Interviewer: A lone cysteine sits among the hydrophobic and acidic side chains of this site, on a DUF739 domain-containing protein from Enterococcus. The target sequence is: MRFDYDALLEKINVRFGSVLLFSLCNSISDSDWIDVMSGKMFFEQSQIEEICLLLAIDGQEVGEYFFKEKIKFS

The starting design, a 77-residue minibinder, is: MIEEVKLKIAISIYYIGGLVEIFEEMMDELENSDDPEEDIEELITMARKIRSSVRYLIRLLKELGVVYREEVREERQ

Predicted starting complex, target first:
Amino acid sequence: MRFDYDALLEKINVRFGSVLLFSLCNSISDSDWIDVMSGKMFFEQSQIEEICLLLAIDGQEVGEYFFKEKIKFS
Amino acid sequence: MIEEVKLKIAISIYYIGGLVEIFEEMMDELENSDDPEEDIEELITMARKIRSSVRYLIRLLKELGVVYREEVREERQ
């Protein structure tokens, strides 16, 4: 059960230009970011709060950016 | 101020939901576990995390009520 972060990554690129540039503005370590994106862990609650504030994500959008399940192919 | 607290509440609800789904998966896998004692310890750790997240949500809901009450009082003055 791993989440789809494509919309989040697109919003980061639009607002900050890249994940690298975004990393200069937040407190999320590079290792945590890599682990979340690879499916080894999920964001901590405080990390989600920080990302939402930096990207101006509204409460009704949180599910779309952080808790969207990946589409399975069979 | 109020919008920030509302955002944190929304995040907390989604986060708790995600933790519960993970917990349910861990419970389903317990019957086939090679090391059930360690798997039970992992379940307990997750349950404590869920408990802490629920307590945080309750604090956020109380904070929301305080913020609303303070704004009404300031508008009267």
């Amino acid at each position: 059960m791993r989440f789809d972060y494509d919309a989040l990554l697109e919003k980061i690129n639009v607002r900050f230009g890249s994940v690298l540039l975004f990393s200069l503005c937040n407190s999320i370590s590079d290792s945590d970011w890599i682990d979340v994106m690879s499916g080894k862990m999920f964001f901590e609650q405080s990390q989600i709060e920080e990302i939402c504030l930096l990207l101006a994500i509204d409460g009704q959008e949180v599910g779309e950016y952080f808790f969207k399940e990946k589409i399975k192919f069979s | 101020m109020i919008e920030e607290v509302k955002l944190k509440i929304a995040i907390s609800i989604y986060y708790i939901g995600g933790l519960v789904e993970i917990f349910e998966e861990m419970m389903d896998e317990l019957e086939n576990s090679d090391d059930p004692e360690e798997d039970i310890e992992e379940l307990i750790t997750m349950a404590r995390k869920i408990r802490s997240s629920v307590r945080y949500l309750i604090r956020l809901l109380k904070e929301l009520g305080v913020v609303y009450r303070e704004e009404v009082r300031e508008e009267r003055q």

How do they meet?

Designer: Mainly through the binder's first helix, whose L7 and I11 touch that cysteine, the target's C52. The second helix adds polar contacts through K49 and Y56. All structures and binding changes here come from computation, with nothing measured in a lab.

Interviewer: The first variant changes the binder by L7→F, S12→R and Y56→W. What happens?

Designer: Predicted affinity is much lower, and no reliable complex emerges. Originally, L7 rests on target C52 and D58, S12 grazes target Q45, and Y56 hydrogen-bonds to target E49. All three replacements are bulkier, so crowding is plausible, but none can be singled out.

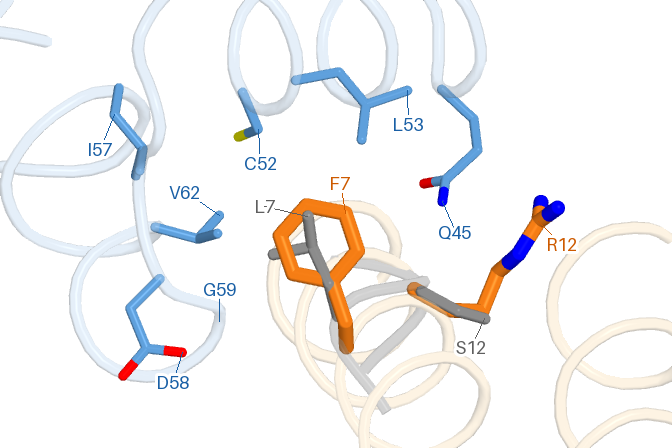
L7→F and S12→R near target Q45, C52 and D58, with old side chains gray, new ones orange and target residues blue. Only one of the repeated predictions is pictured each time, with dashes for its possible hydrogen bonds; the text goes by what most predictions agree on, which may be fewer bonds.

Interviewer: What about K8→F, in the first helix?

Designer: It is predicted to improve binding and becomes the running best. The lysine lies against target E49. Phenylalanine keeps that contact and reaches target L53, which the binder's E4 now touches too. The ring probably covers a hydrophobic surface that lysine leaves open.

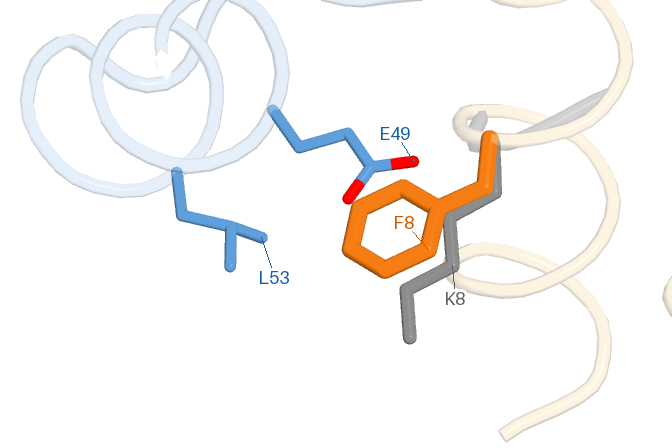
K8→F beside target E49 and L53.

Interviewer: And A10→S, I11→N and K49→A together?

Designer: The modelled interface deteriorates sharply, leaving no dependable pose. A10 normally sits on target G59, I11 nestles among target I48, E49, C52 and V62, and K49 forms a salt bridge with target E44. A polar amide in that largely greasy hollow is a likely culprit, though losing the bridge could matter too.

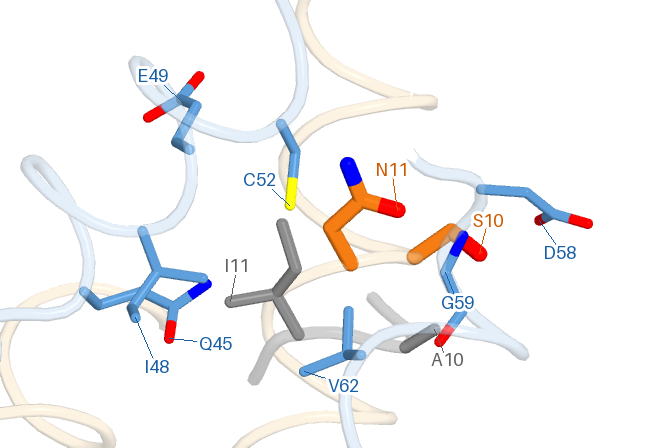
I11→N and A10→S near target I48, C52, G59 and V62.

Interviewer: How does Q77→N fare, at the binder's tail?

Designer: Predicted affinity is essentially unchanged. Neither amide makes lasting contact with the target, so shortening this side chain has little to act on.

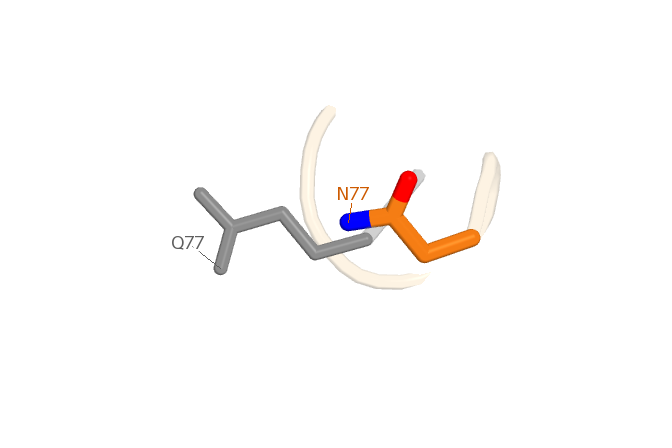
Q77→N, with no target residue near enough to draw.

Interviewer: Back on the first helix, what does Y15→L do?

Designer: The modelled interface is about as good, and tyrosine stays. Its ring spans target F42, E44, Q45 and F67, while leucine keeps only Q45 and F67. New contacts from binder F8 and I11 to target Q45 may compensate.

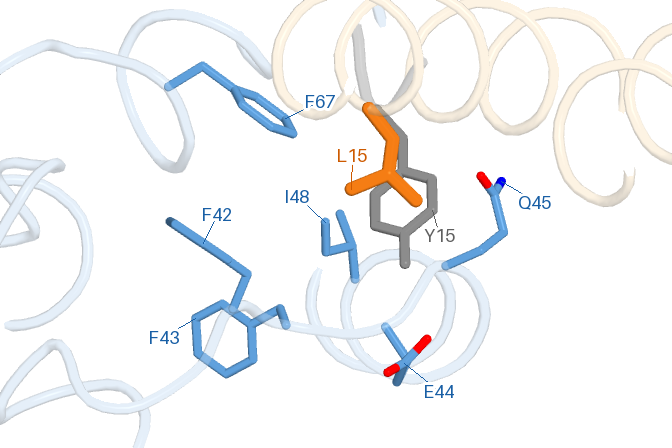
Y15→L among target F42, E44, Q45 and F67.

Interviewer: Suppose F8→L, Y15→F and S53→T come together?

Designer: They are predicted to impair binding. L8 loses target L53, as does binder E4, and L7 leaves target C52 and D58. F15 keeps the tyrosine's partners and adds target I48, while T53, like the serine, only brushes target Q45. The losses cluster around position 8, suggesting the missing ring matters, without isolating it.

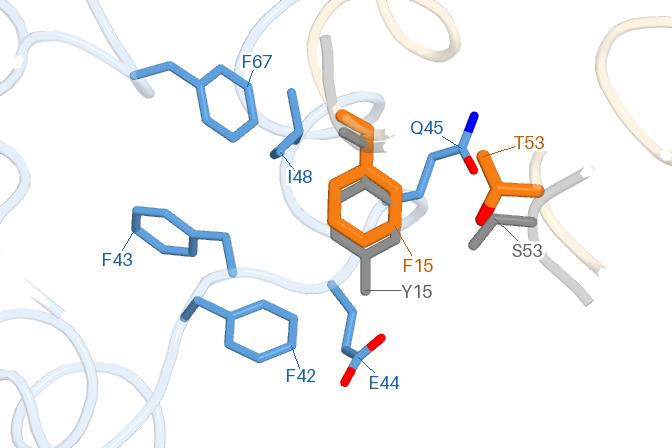
Y15→F and S53→T near target F42, Q45, I48 and F67.

Interviewer: What comes of L7→E?

Designer: Predicted affinity is lower. Leucine covers target C52 and D58, whereas glutamate puts a negative charge beside that aspartate. It hydrogen-bonds to the backbone of target G59, but repulsion and lost hydrophobic packing presumably outweigh that. Binder I11 also slips off target I48.

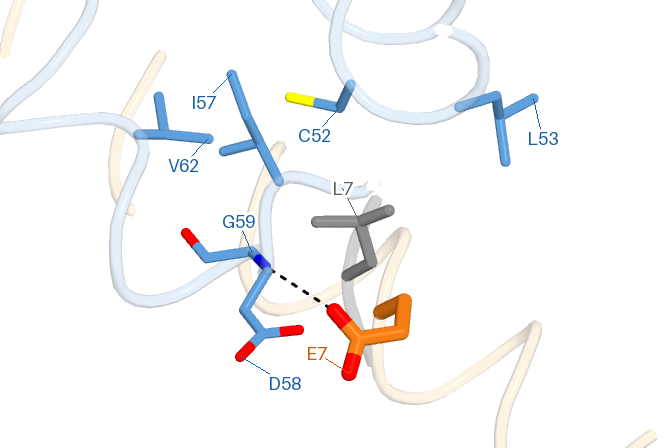
L7→E near target C52, D58 and G59.

Interviewer: And the pair E4→Y and I22→V?

Designer: Predicted binding holds level, so neither is adopted here. Tyrosine touches target L53 just as glutamate does. Valine retains the isoleucine's contact with target F42 and adds F3, with no evident net benefit.

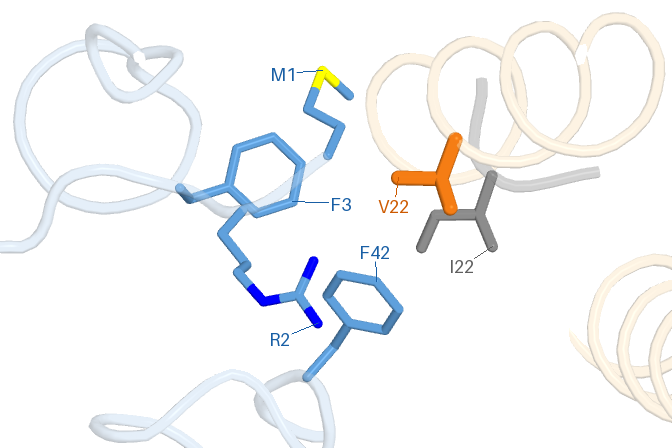
I22→V near target F3 and F42.

Interviewer: What about reversing a charge with E21→K?

Designer: Predicted affinity hardly moves. The glutamate sits near a like charge, target E69, and lysine turns that into a salt bridge. Perhaps water screens this pairing enough to make it worth little. The running best keeps E21.

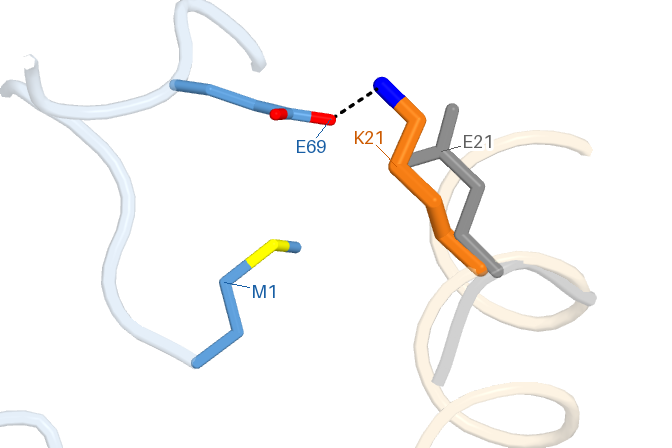
E21→K beside target M1 and E69.

Interviewer: How does F8→V turn out?

Designer: The modelled interface deteriorates. Where phenylalanine lies on target E49 and L53, valine merely skims Q45 and E49. Binder L7 loses target C52, and Y56 loses its hydrogen bond to E49. Valine seems too short for the job, and its branching near the backbone also suits helices poorly.

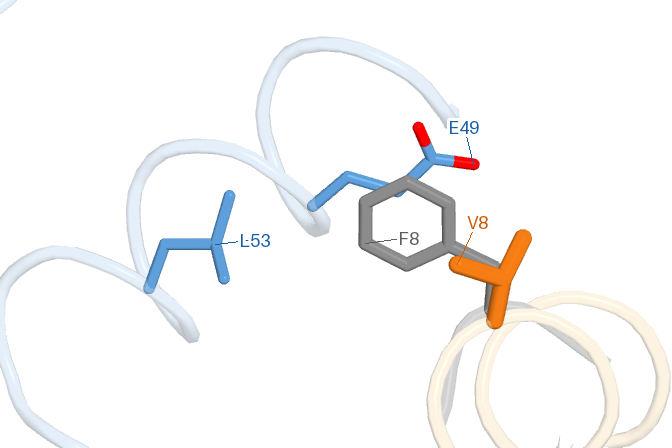
F8→V beside target E49 and L53.

Interviewer: Take L7→M, Y14→F and Y15→W.

Designer: Predicted affinity is far lower. M7 trades target C52 and D58 for L53. F14 retains the tyrosine's contacts with target V62, G63 and F67. W15 swaps target F42 for F43 and hydrogen-bonds to Q45. The shifts at 7 and 15 are suspects, but the contacts don't explain so large a drop.

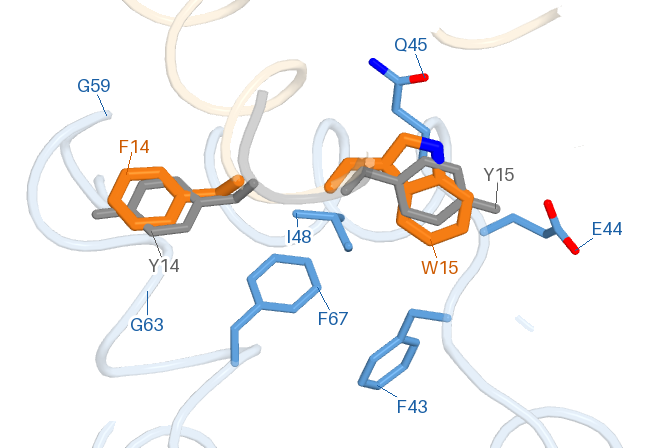
Y15→W and Y14→F near target F43, Q45, G63 and F67.

Interviewer: What follows from F8→I with S12→R?

Designer: This pair is predicted to impair binding severely, with no trustworthy placement of the binder. It removes the ring covering target L53 and the serine that, in the running best, hydrogen-bonds to target Q45. Both variants containing R12 fare this way, hinting at limited room, but arginine never appears alone.

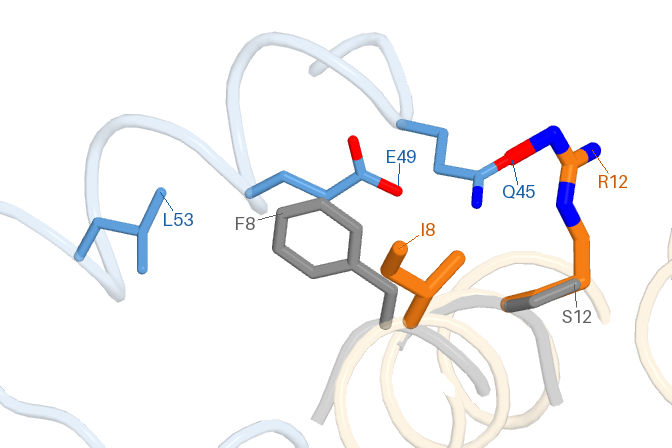
F8→I and S12→R near target Q45, E49 and L53.

Interviewer: And two lysines, A10→K and S53→K?

Designer: The modelled interface neither gains nor loses appreciably. K10 rests on target G59 as alanine does, and K53 meets target Q45 more fully than serine. Both positions apparently have room for a long, flexible chain, but neither lysine is kept.

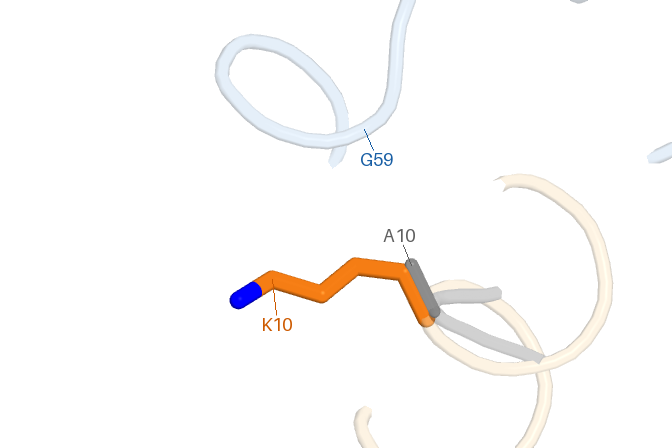
A10→K beside target G59.

Interviewer: What happens with I11→A, Y14→M and Y15→W?

Designer: Predicted affinity falls steeply, and the pose becomes uncertain. Alanine cannot fill isoleucine's space among target I48, C52 and V62, while both tyrosines that touch target F67 are replaced. An emptied hollow is a reasonable explanation, though W15 also appears in an earlier large decline.

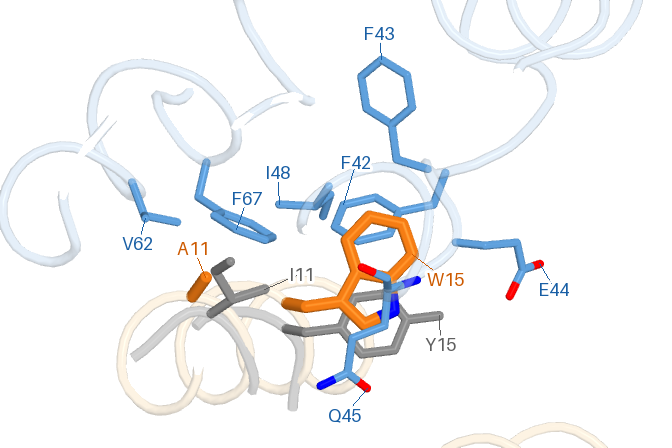
Y15→W and I11→A, laid onto the earlier design's pose, near target F42, Q45, I48 and V62.

Interviewer: How about A10→T, S12→G and I22→V?

Designer: Predicted affinity is higher, and all three enter the running best. T10 stays on target G59 and V22 on target F42. G12 gives up the serine's hydrogen bond to target Q45, while binder S53 gains one, and L7 loses target C52. These contacts don't account for the gain, and no single change earns the credit.

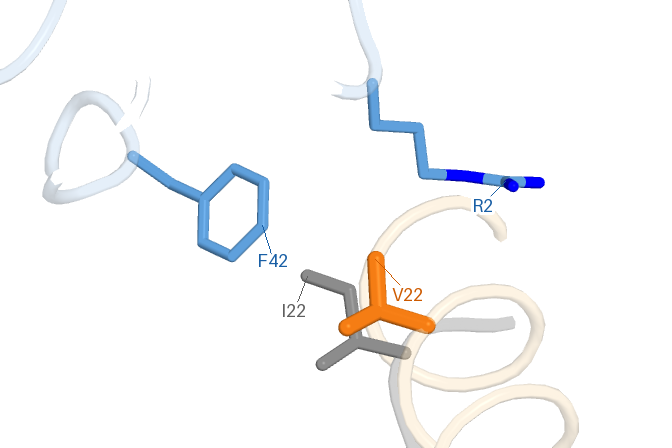
I22→V near target R2 and F42.

Interviewer: What do G18→M and E25→A bring?

Designer: The modelled interface improves, making this the running best. Glycine scarcely reaches target F3 and F67, but methionine fits against both and F42 as well. A25 drops the glutamate's faint contact with target K72. Binder L7 regains target C52, although Y15 loses target F67 and S53 its hydrogen bond. Flexible methionine filling an aromatic cluster is the likeliest cause, but both replacements also favor a helix.

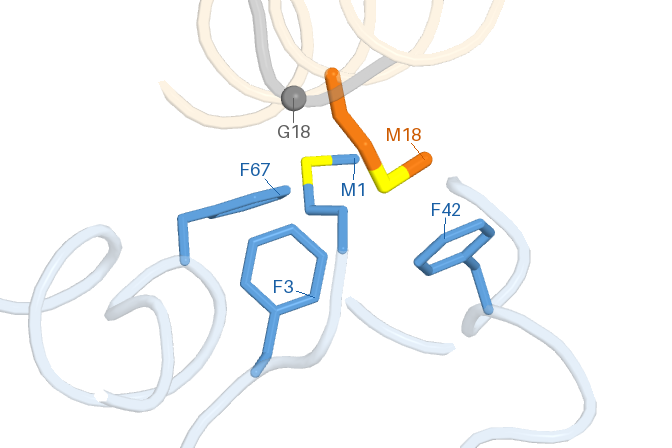
G18→M among target F3, F42 and F67.

Interviewer: And T10→S with Y14→L?

Designer: Predicted binding is much the same, so the running best stands. Serine keeps threonine's place on target G59. Leucine holds target V62 and F67 but loses G63, while binder Y15 recovers F67. Position 14 apparently can manage without an aromatic ring.

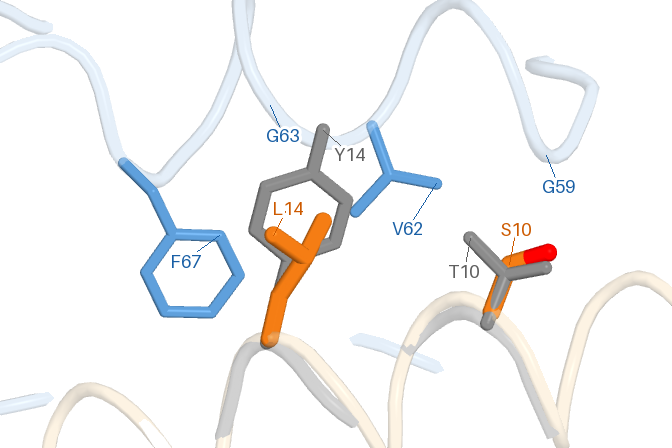
Y14→L and T10→S near target G59, V62, G63 and F67.

Interviewer: What is the result of F8→L, I11→K and Y15→H?

Designer: Predicted affinity is drastically lower, and no convincing complex forms. The changes remove the ring on target L53, put a charge where isoleucine meets target I48, C52 and V62, and replace the tyrosine against target E44 and Q45. Burying lysine would be costly, though the others may contribute.

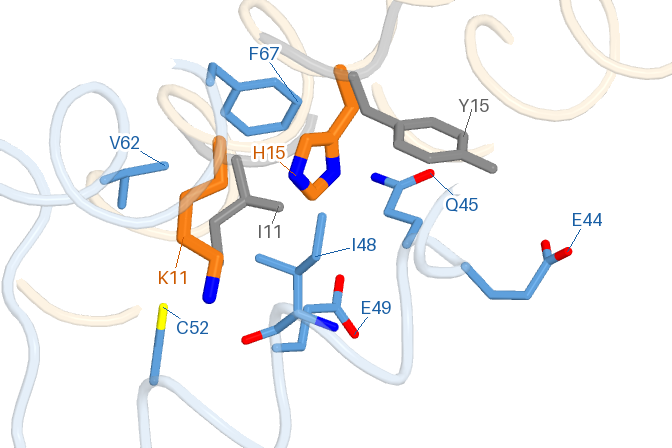
I11→K and Y15→H, laid onto the earlier design's pose, near target Q45, I48, C52 and V62.

Interviewer: Which design comes out best overall?

Designer: The one carrying K8→F, A10→T, S12→G, G18→M, I22→V and E25→A. Its predicted affinity is far higher than the starting design's, and its interface is modelled with confidence. Its sequence is: MIEEVKLFITIGIYYIGMLVEVFEAMMDELENSDDPEEDIEELITMARKIRSSVRYLIRLLKELGVVYREEVREERQ

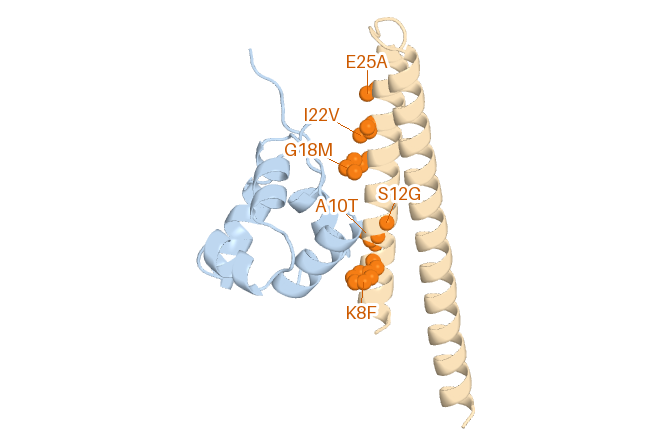
The final complex, with the target pale blue, the binder pale orange and side chains that differ from the start as orange spheres.

Interviewer: So what does this target want from a binder?

Designer: The predictions favor a helix with a continuous hydrophobic face. That means leucine at 7 against target C52, phenylalanine at 8 reaching target L53, and isoleucine at 11 among target I48, C52 and V62. Further along, methionine at 18 meets the target's three phenylalanines, with valine or isoleucine at 22 on F42. Positions 14 and 15 accept tyrosine or leucine, each in the settings tried, and position 10 is permissive. Binder K49 and Y56 retain polar links to target E44 and E49, though their individual worth is untested.

The predictions argue against an acid at 7 or valine at 8. On evidence from combined changes only, they also disfavor other aliphatic residues at 8, small or polar ones at 11, arginine at 12 and tryptophan at 15. An extra salt bridge at 21 brings no clear predicted gain, so covering the hydrophobic surface looks the better priority.